Lsr2 dimerization domain: antibody Fv mutants against a mixed helix-and-strand site

The target is the Lsr2 dimerization domain-containing protein from Actinoallomurus; Lsr2 proteins are DNA-binding proteins of actinobacteria. The site poses a problem of mixed chemistry. Its helices offer nonpolar residues (Phe40, Ala41, Leu43, Leu47, Ala51) interspersed with charged ones (Asp37, Lys42, Glu45, Asp48). The neighbouring strand segments carry Lys21, Arg22, Asp23 and Glu25 around Phe24, with Met30 close by. A binder has to cover the greasy patches without leaving the charges badly matched.

The binder is an antibody Fv, with heavy chain HC and light chain LC, each numbered sequentially from its first residue. Structures and binding outcomes alike are predictions computed from modelled complexes; nothing here was measured.

Target sequence: MATKTIKIDDIDGRDGDDVAKRDFELGGLMYTIDLGDANFAKLQEILDQLAPFMQSAVKAKQAGRARKNTSDTPAGA
Starting binder, the first current lead: VH: QVQLVESGGGSVQPGRSLRLSCEASGFDIEYYAMHWVRQPPGKGLEWVSSISALSGRTAYADSVKGRFTISRDNARNSLYLQMNSLRLEDTAFYYCAKFYLGLVADSNNFDYWGQGTLVTVSS VL: QSVLTQPPSASGTPGQRVTISCSGSSSNIGGYYVYWYQQLPGTAPKLLIYRNDERASGVPDRFSGSRSGTSASLAISGLRSEDEADYYCAALDVSGSPTAVFGTGTKVTVL

Backbone model:
Amino acid sequence: MATKTIKIDDIDGRDGDDVAKRDFELGGLMYTIDLGDANFAKLQEILDQLAPFMQSAVKAKQAGRARKNTSDTPAGA
Amino acid sequence: QVQLVESGGGSVQPGRSLRLSCEASGFDIEYYAMHWVRQPPGKGLEWVSSISALSGRTAYADSVKGRFTISRDNARNSLYLQMNSLRLEDTAFYYCAKFYLGLVADSNNFDYWGQGTLVTVSS
Amino acid sequence: QSVLTQPPSASGTPGQRVTISCSGSSSNIGGYYVYWYQQLPGTAPKLLIYRNDERASGVPDRFSGSRSGTSASLAISGLRSEDEADYYCAALDVSGSPTAVFGTGTKVTVL
Repeated sequence: MATKTIKIDDIDGRDGDDVAKRDFELGGLMYTIDLGDANFAKLQEILDQLAPFMQSAVKAKQAGRARKNTSDTPAGA
Repeated sequence: QVQLVESGGGSVQPGRSLRLSCEASGFDIEYYAMHWVRQPPGKGLEWVSSISALSGRTAYADSVKGRFTISRDNARNSLYLQMNSLRLEDTAFYYCAKFYLGLVADSNNFDYWGQGTLVTVSS
Repeated sequence: QSVLTQPPSASGTPGQRVTISCSGSSSNIGGYYVYWYQQLPGTAPKLLIYRNDERASGVPDRFSGSRSGTSASLAISGLRSEDEADYYCAALDVSGSPTAVFGTGTKVTVL
């Protein structure tokens, strides 16, 4: 019995042979998202533009545990 | 299969110009940052210039700023390096490359390098 | 213009472990991934290690990478004659506009 897996871009819903799992790191956390080539290029460019700010920024003192009320928010959307 | 093919190298005198071309096949350069990296014979790799995928933002090594211009033509799937006011120290193999060194990793997204084109600047 | 500093050479006999250091700064290795390239004589560079310690496809497990602070290291265990090559570290540098930076290169010789 044959099966077919169709990968869907998590941003625009397109299916295509260029859609693949992409990993990125931000703030010491790893994220994964399924993106085609166009949305992957957007992600790369956004992260490149962010990098100098992350280098220059001073981490705020952690005043307490962040609340978990964002658990229903989709990652990377 | 993916291929990057550089052309336009040669021997020139100081102060002259050359234009390097890099034709890509097997992938669309439109979606990727593209780079020129040079290597003087017997020496190490030196990043020269990059151009981003979407915004077309360019960056240059200090040693070539104001003299070299990177550009791309997505319709021809080609990358270019205009090299003006060439100096003796610009003598090197020039590689066209696709790579990404930032915060994104893609296990399905390999680096691609051409075989290089030699530029010789000599009196 | 930033540069990543590597020893100019390293050597070992077959079967030994060779380690190559790569020294950078907070604007590159201190905050961003380290990549390692192998360049065999007369060829273009080939990606060995990405994201500090991940092997590229087809790279034997005797190659390993690590990063600590503003420095990185490539280790070659079980050294073989085919490992004789030049090795370069690379990273993003954000001391100005984001750019690529390569290491000074290390020639590995198998004795």

1. The HC edit Tyr31Asn/Arg57Ser was predicted to weaken binding to the target, so the current lead stayed. In the lead, Tyr31 in CDR-H1 lay against target Asp37 and Ala38, while Arg57 in CDR-H2 made only marginal contact with Asp48. The mutant's model was too uncertain to show replacement contacts. Asn is smaller than Tyr and has no aromatic ring, so lost packing may have contributed, but the pair cannot be separated.

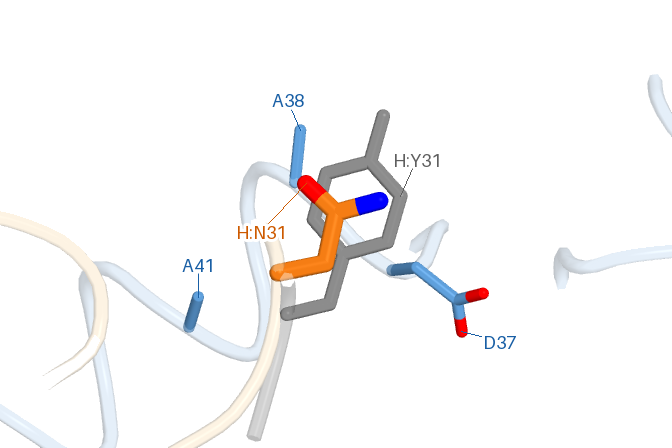
HC Tyr31Asn near target Asp37, Ala38 and Ala41, with the old side chain in gray, the new one in orange and the target's residues in blue. In every panel, a dashed line is a polar contact in that particular model; the text follows the consensus of the predictions, so the two can differ.

2. Taken alone, the HC Leu54Asn/Val104Phe mutant was predicted to bind the target less tightly than the current lead, which was kept. Leu54 in CDR-H2 had covered target Ala41 and Lys42, and Val104 in CDR-H3 had nestled against Phe40, Gln44 and Leu47. Neither new residue could be placed reliably. Polar Asn probably suits Ala41 less well than Leu does; whether the larger Phe104 also did harm is unresolved.

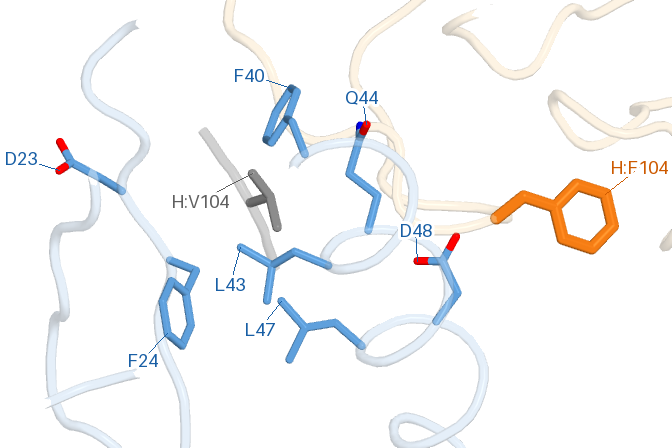
HC Val104Phe laid onto the earlier design's pose, with target Asp23, Phe24, Phe40, Leu43, Gln44, Leu47 and Asp48.

3. In the presence of HC Asn109Leu/LC Ser26Ile, predicted binding appeared about the same, and the current lead was not replaced. HC Asn109 had no stable target contact, whereas Leu109 reached Phe40. At LC position 26, in CDR-L1, the backbone hydrogen bond to target Gln55 survived the change of side chain. Elsewhere, the model lost the HC Tyr32 hydrogen bond to Asp37 and the LC Arg51 salt bridge with Asp23. The new nonpolar contact may have been offset by these polar losses.

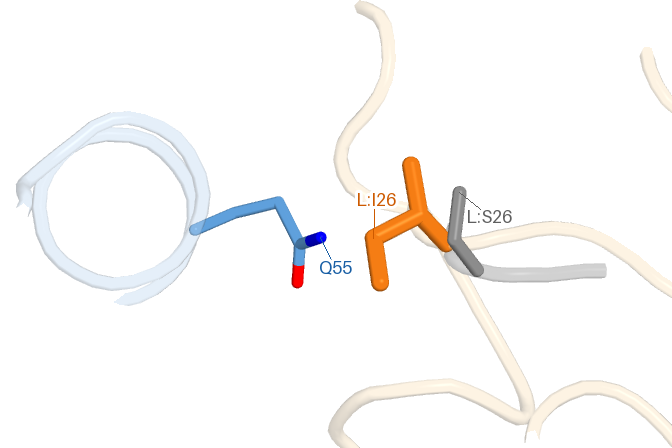
LC Ser26Ile near target Gln55.

4. Evaluated next was HC Leu54Phe/Ser107Leu. This mutant was predicted to bind more strongly than the current lead, and both edits were carried forward. Phe54 touched target Lys42 and Glu45 and made a backbone hydrogen bond to Glu45. Leu107, in CDR-H3, covered Phe40 and Gln44, where Ser107 had made no lasting contact. HC Tyr31 and Ala53 also gained contact with Ala41. Three polar links disappeared: HC Tyr32 to Asp37, HC Asp106 to Arg22 and LC Arg51 to Asp23. Extra nonpolar cover may have outweighed them, though the gain belongs to the pair.

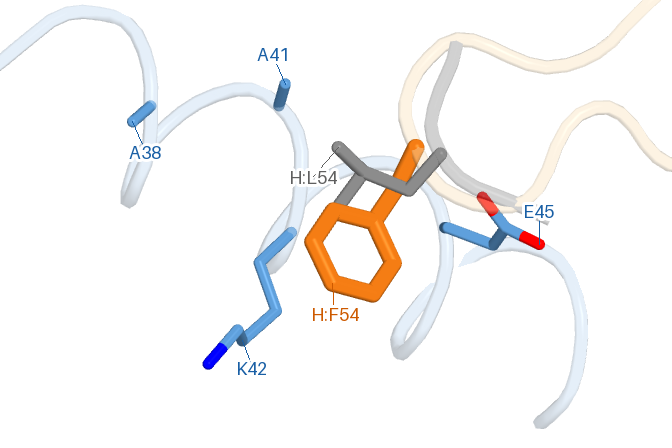
HC Leu54Phe near target Ala38, Ala41, Lys42 and Glu45.

5. The HC edit Ala53Ile/Leu103Ile was predicted to weaken binding to the target greatly, and the current lead stood. Ala53 had sat against target Ala41. Leu103 had packed against Leu47 while its backbone hydrogen-bonded with that of Glu25. The mutant gave no dependable contacts at either position, so the model does not say which edit mattered. Ile is much bulkier than Ala, which may have been a poor fit at position 53.

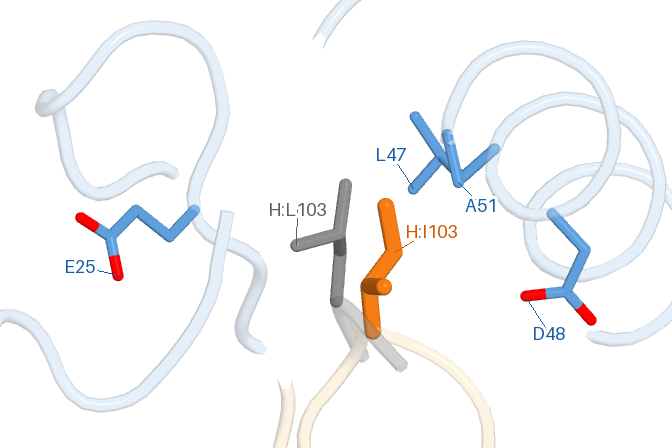
HC Leu103Ile near target Glu25, Leu47, Asp48 and Ala51.

6. Taken alone, the HC Ala53Pro/Ala105Phe mutant was predicted to bind the target more tightly than the current lead, and it became the new one. Pro53 kept the contact with target Ala41. Phe105 kept both the backbone pairing and the packing with Asp23, and added Met30. HC Arg57 gained a salt bridge with Glu45 and HC Val104 reached Phe24, while the backbone hydrogen bonds from HC Phe54 and Ser55 to Glu45 were lost. The large aromatic ring beside nonpolar Met30 is a plausible source of the gain, but Pro53 was not tested separately.

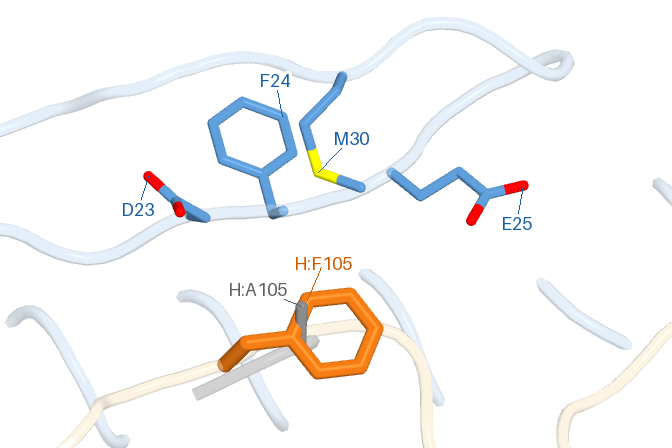
HC Ala105Phe near target Asp23, Phe24, Glu25 and Met30.

7. In the presence of HC Phe54Leu/LC Thr99Val, predicted binding appeared enhanced, and both edits entered the current lead. Position 54 thus returned to its starting residue. Phe54 had touched target Ala38, Ala41 and Lys42; Leu54 touched only Ala41. LC residue 99, in CDR-L3, had no lasting target contact before or after. HC Ser55 gained a hydrogen bond to Glu45 and HC Leu107 gained contact with Asp23, but HC Asp28 came close to like-charged Asp37. These contacts do not clearly explain the improvement.

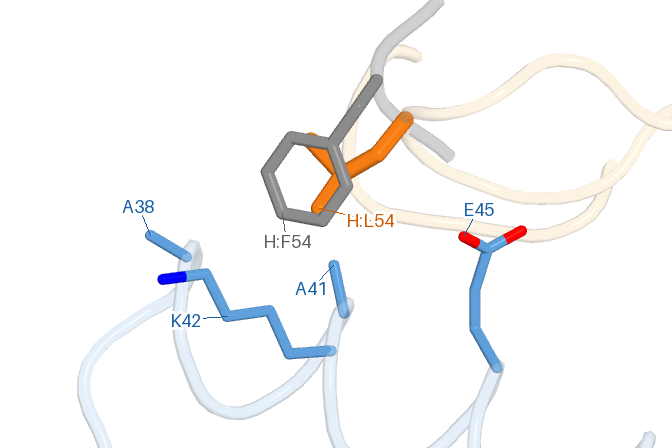
HC Phe54Leu near target Ala38, Ala41, Lys42 and Glu45.

8. Evaluated here was HC Phe105Tyr/Leu107Gln. This mutant was predicted to bind far more weakly than the current lead, which was retained. Tyr105 preserved the backbone hydrogen bond and packing with target Asp23. Gln107, however, lost the contacts Leu107 had made with Lys21 and Asp23. HC Tyr100 gained contacts with Gln44 and Asp48, while HC Tyr31 lost its backbone hydrogen bond to Gln44. Replacing a nonpolar side chain with a polar one at 107 is one likely cause, though the hydroxyl added at 105 cannot be excluded.

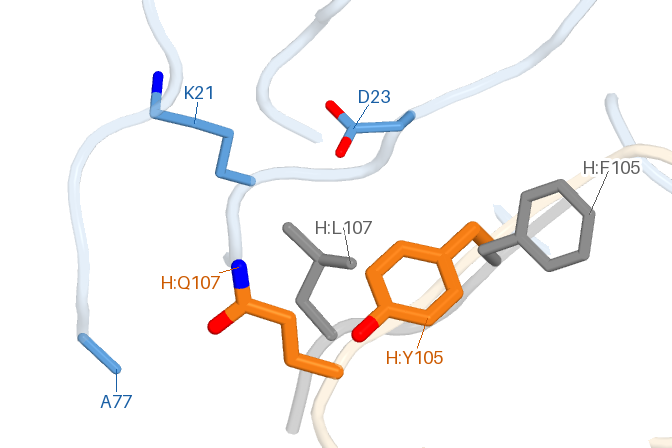
HC Phe105Tyr and Leu107Gln near target Lys21, Asp23 and Ala77.

9. The edit HC Tyr32Thr/LC Tyr33Phe was predicted to weaken binding to the target greatly, leaving the current lead in place. HC Tyr32 had rested on target Phe40; Thr32 made no stable contact. LC Tyr33, in CDR-L1, had hydrogen-bonded to Glu25 and packed against Met30, whereas Phe33 only packed against Glu25. Thr lacks an aromatic ring and Phe lacks a hydroxyl, so each edit removed something potentially useful. Their shares cannot be told apart.

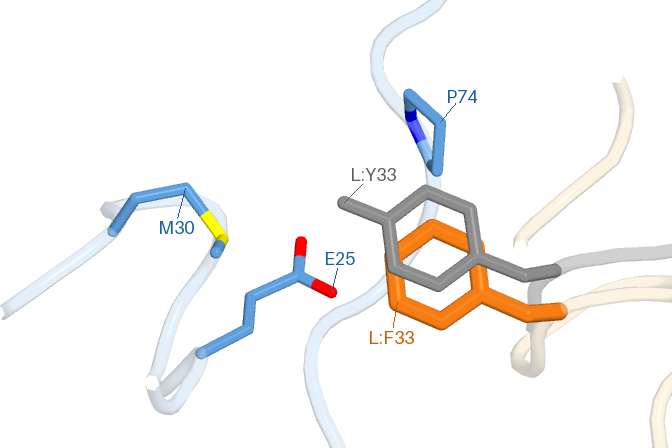
LC Tyr33Phe near target Glu25, Met30 and Pro74.

10. Taken alone, the HC Ser55Thr/LC Tyr33Arg mutant was predicted to bind the target far less tightly than the current lead, which did not change. Thr55 kept the hydrogen bond to target Glu45 and added packing there. Arg33 formed a salt bridge with Glu25 but gave up Met30. HC Tyr31 and Pro53 also lost contacts with Gln44. Opposite charge suits Glu25, yet it may not have compensated for the lost aromatic side chain beside Met30.

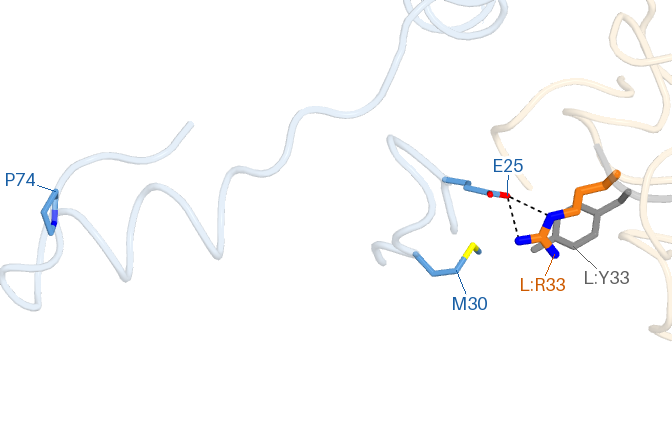
LC Tyr33Arg near target Glu25, Met30 and Pro74.

11. In the presence of HC Pro53Leu/Ser55Glu, predicted binding appeared greatly diminished, and the current lead remained. Pro53 had covered target Ala41 and Gln44, and Ser55 had hydrogen-bonded to Glu45. No trustworthy contacts emerged for the new pair. Glu55 would bring a negative charge towards a negatively charged target residue, a likely penalty, but Leu53 may have contributed too.

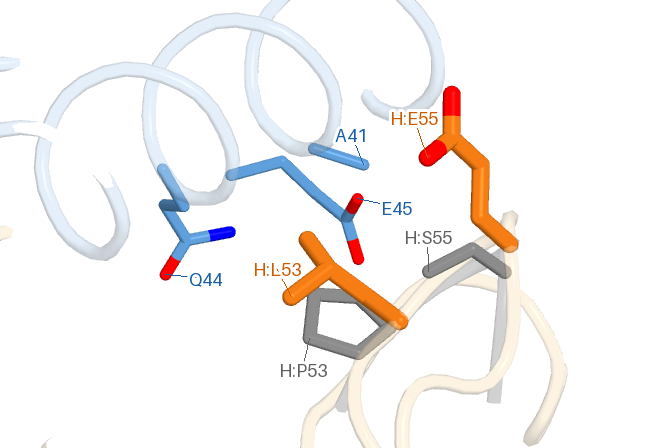
HC Pro53Leu and Ser55Glu near target Ala41, Gln44 and Glu45.

12. Evaluated in this round was HC Pro53Phe/Asp106Gly. This mutant was predicted to bind far more weakly than the current lead, so neither edit was kept. Pro53 had contacted target Ala41 and Gln44; Asp106 had formed a salt bridge with Arg22 and packed against Phe40. The mutant's interface was poorly defined in the model. Gly has no side chain with which to keep that salt bridge, a probable loss, while the effect of bulky Phe53 remains unseparated.

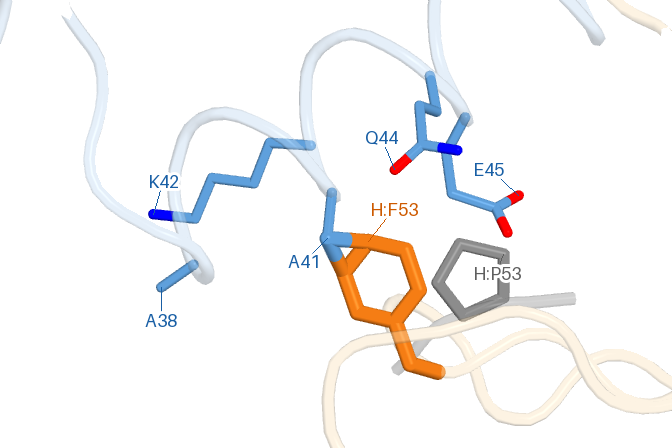
HC Pro53Phe near target Ala38, Ala41, Lys42, Gln44 and Glu45.

13. The HC edit Val104Ile/Phe105Leu was predicted to weaken binding to the target greatly, and the current lead held. Ile104 kept every target contact of Val104 (Phe24, Phe40, Leu43, Gln44 and Leu47) and added Arg22. Leu105 kept the backbone hydrogen bond with Asp23 but lost the side-chain packing. The missing aromatic ring at 105 may be the larger problem, although the contacts alone hardly account for so big a drop.

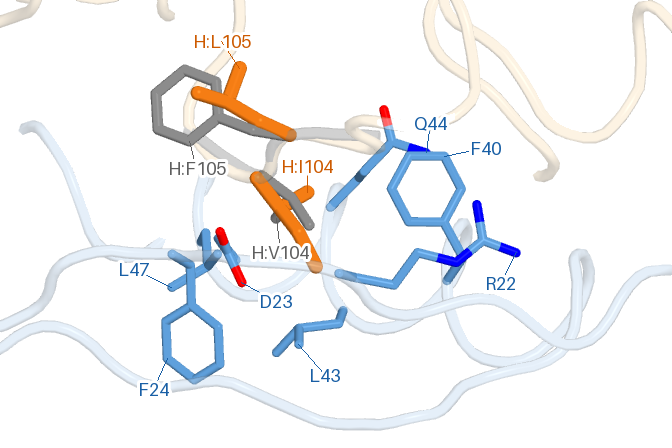
HC Val104Ile and Phe105Leu near target Arg22, Asp23, Phe24, Phe40, Leu43, Gln44 and Leu47.

14. Taken alone, the HC Phe105Val/LC Tyr33Trp mutant was predicted to bind the target far less tightly than the current lead, which was kept. Val105 retained only the backbone hydrogen bond with target Asp23. Trp33 preserved the hydrogen bond to Glu25 and the Met30 contact, and also packed against Glu25. HC Leu103 lost Leu47, and HC Tyr31 lost its backbone hydrogen bond to Gln44. Val is smaller than Phe and not aromatic, which may have hurt at 105; a cost from the larger Trp33 is also possible.

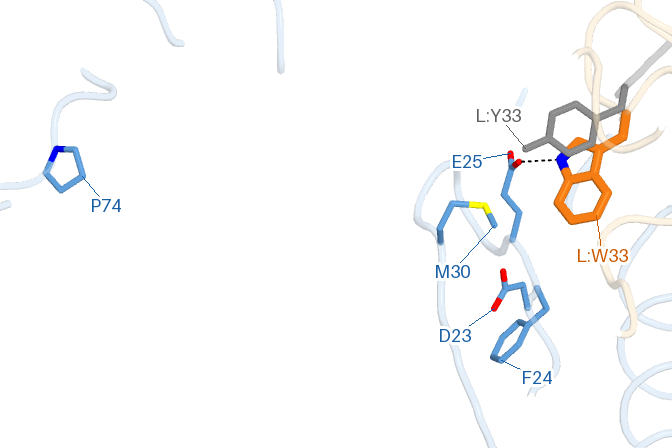
LC Tyr33Trp near target Asp23, Phe24, Glu25, Met30 and Pro74.

15. In the presence of HC Tyr31Val/LC Ser26Phe, predicted binding appeared greatly diminished, and the current lead was unchanged. HC Tyr31 had covered target Asp37, Ala38 and Ala41 and made a backbone hydrogen bond to Gln44; Val31 touched only Asp37. LC Phe26 kept the backbone hydrogen bond to Gln55. The smaller, non-aromatic Val probably covered the helix less well, but an effect of Phe26 cannot be ruled out.

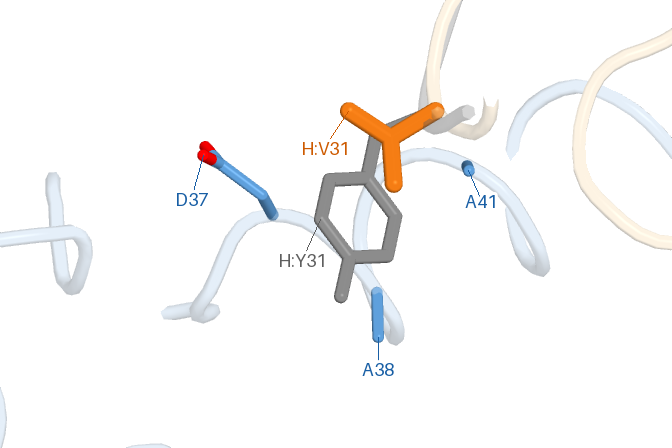
HC Tyr31Val near target Asp37, Ala38 and Ala41.

The overall best was the mutant from paragraph 7. It differs from the starting binder by HC Ala53Pro, Ala105Phe and Ser107Leu and LC Thr99Val, and was predicted to bind far better than the start. Its modelled interface is only moderately confident.

Final binder: VH: QVQLVESGGGSVQPGRSLRLSCEASGFDIEYYAMHWVRQPPGKGLEWVSSISPLSGRTAYADSVKGRFTISRDNARNSLYLQMNSLRLEDTAFYYCAKFYLGLVFDLNNFDYWGQGTLVTVSS VL: QSVLTQPPSASGTPGQRVTISCSGSSSNIGGYYVYWYQQLPGTAPKLLIYRNDERASGVPDRFSGSRSGTSASLAISGLRSEDEADYYCAALDVSGSPVAVFGTGTKVTVL

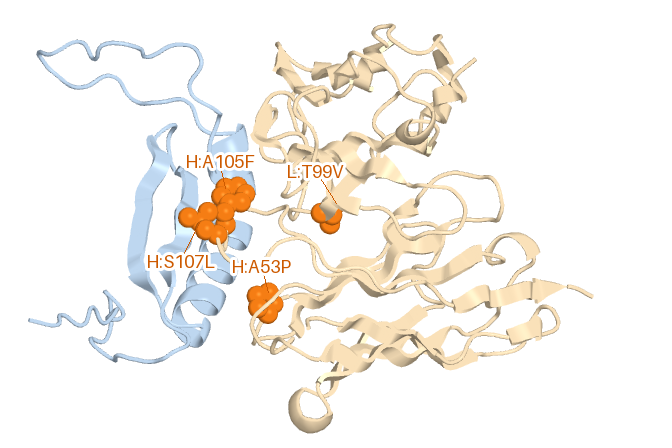
The whole final complex, with the target in pale blue, the binder in pale orange and the side chains that differ from the start as orange spheres.

What this target wants from a binder

Because every mutant paired two edits, these lessons are what the predictions favor, not proven single effects. Along the target helix, they favor aromatic Tyr at HC 31 and 32, compact Pro at HC 53 and a nonpolar residue at HC 54, where both Leu and Phe appeared in improved designs. Ile, Leu and Phe at HC 53 all came with large predicted losses. HC Ser55 suits Glu45 as a small hydrogen-bonding partner; an acidic replacement is best avoided.

In CDR-H3, the predictions favor Leu at 103, Val at 104, Phe at 105 and Leu at 107. At 105, Tyr, Leu and Val all fell in much weaker mutants, even though the backbone hydrogen bond with Asp23 survived, so that bond alone appears insufficient. HC Asp106 is worth keeping opposite Arg22, though one improvement came while that salt bridge was absent.

On LC, Tyr33 combines a hydrogen bond to Glu25 with packing against Met30, and Phe, Arg and Trp there all accompanied large losses. LC Arg51 offers a matching charge to Asp23. LC 26 holds Gln55 through its backbone, so its side chain seems less critical to that contact. The broad pattern is nonpolar or aromatic cover over the greasy patches, opposite charges near Arg22 and Asp23, and no added acid near Glu45. HC Asp28, close to Asp37 in the final model, is a remaining like-charge blemish that was never tested.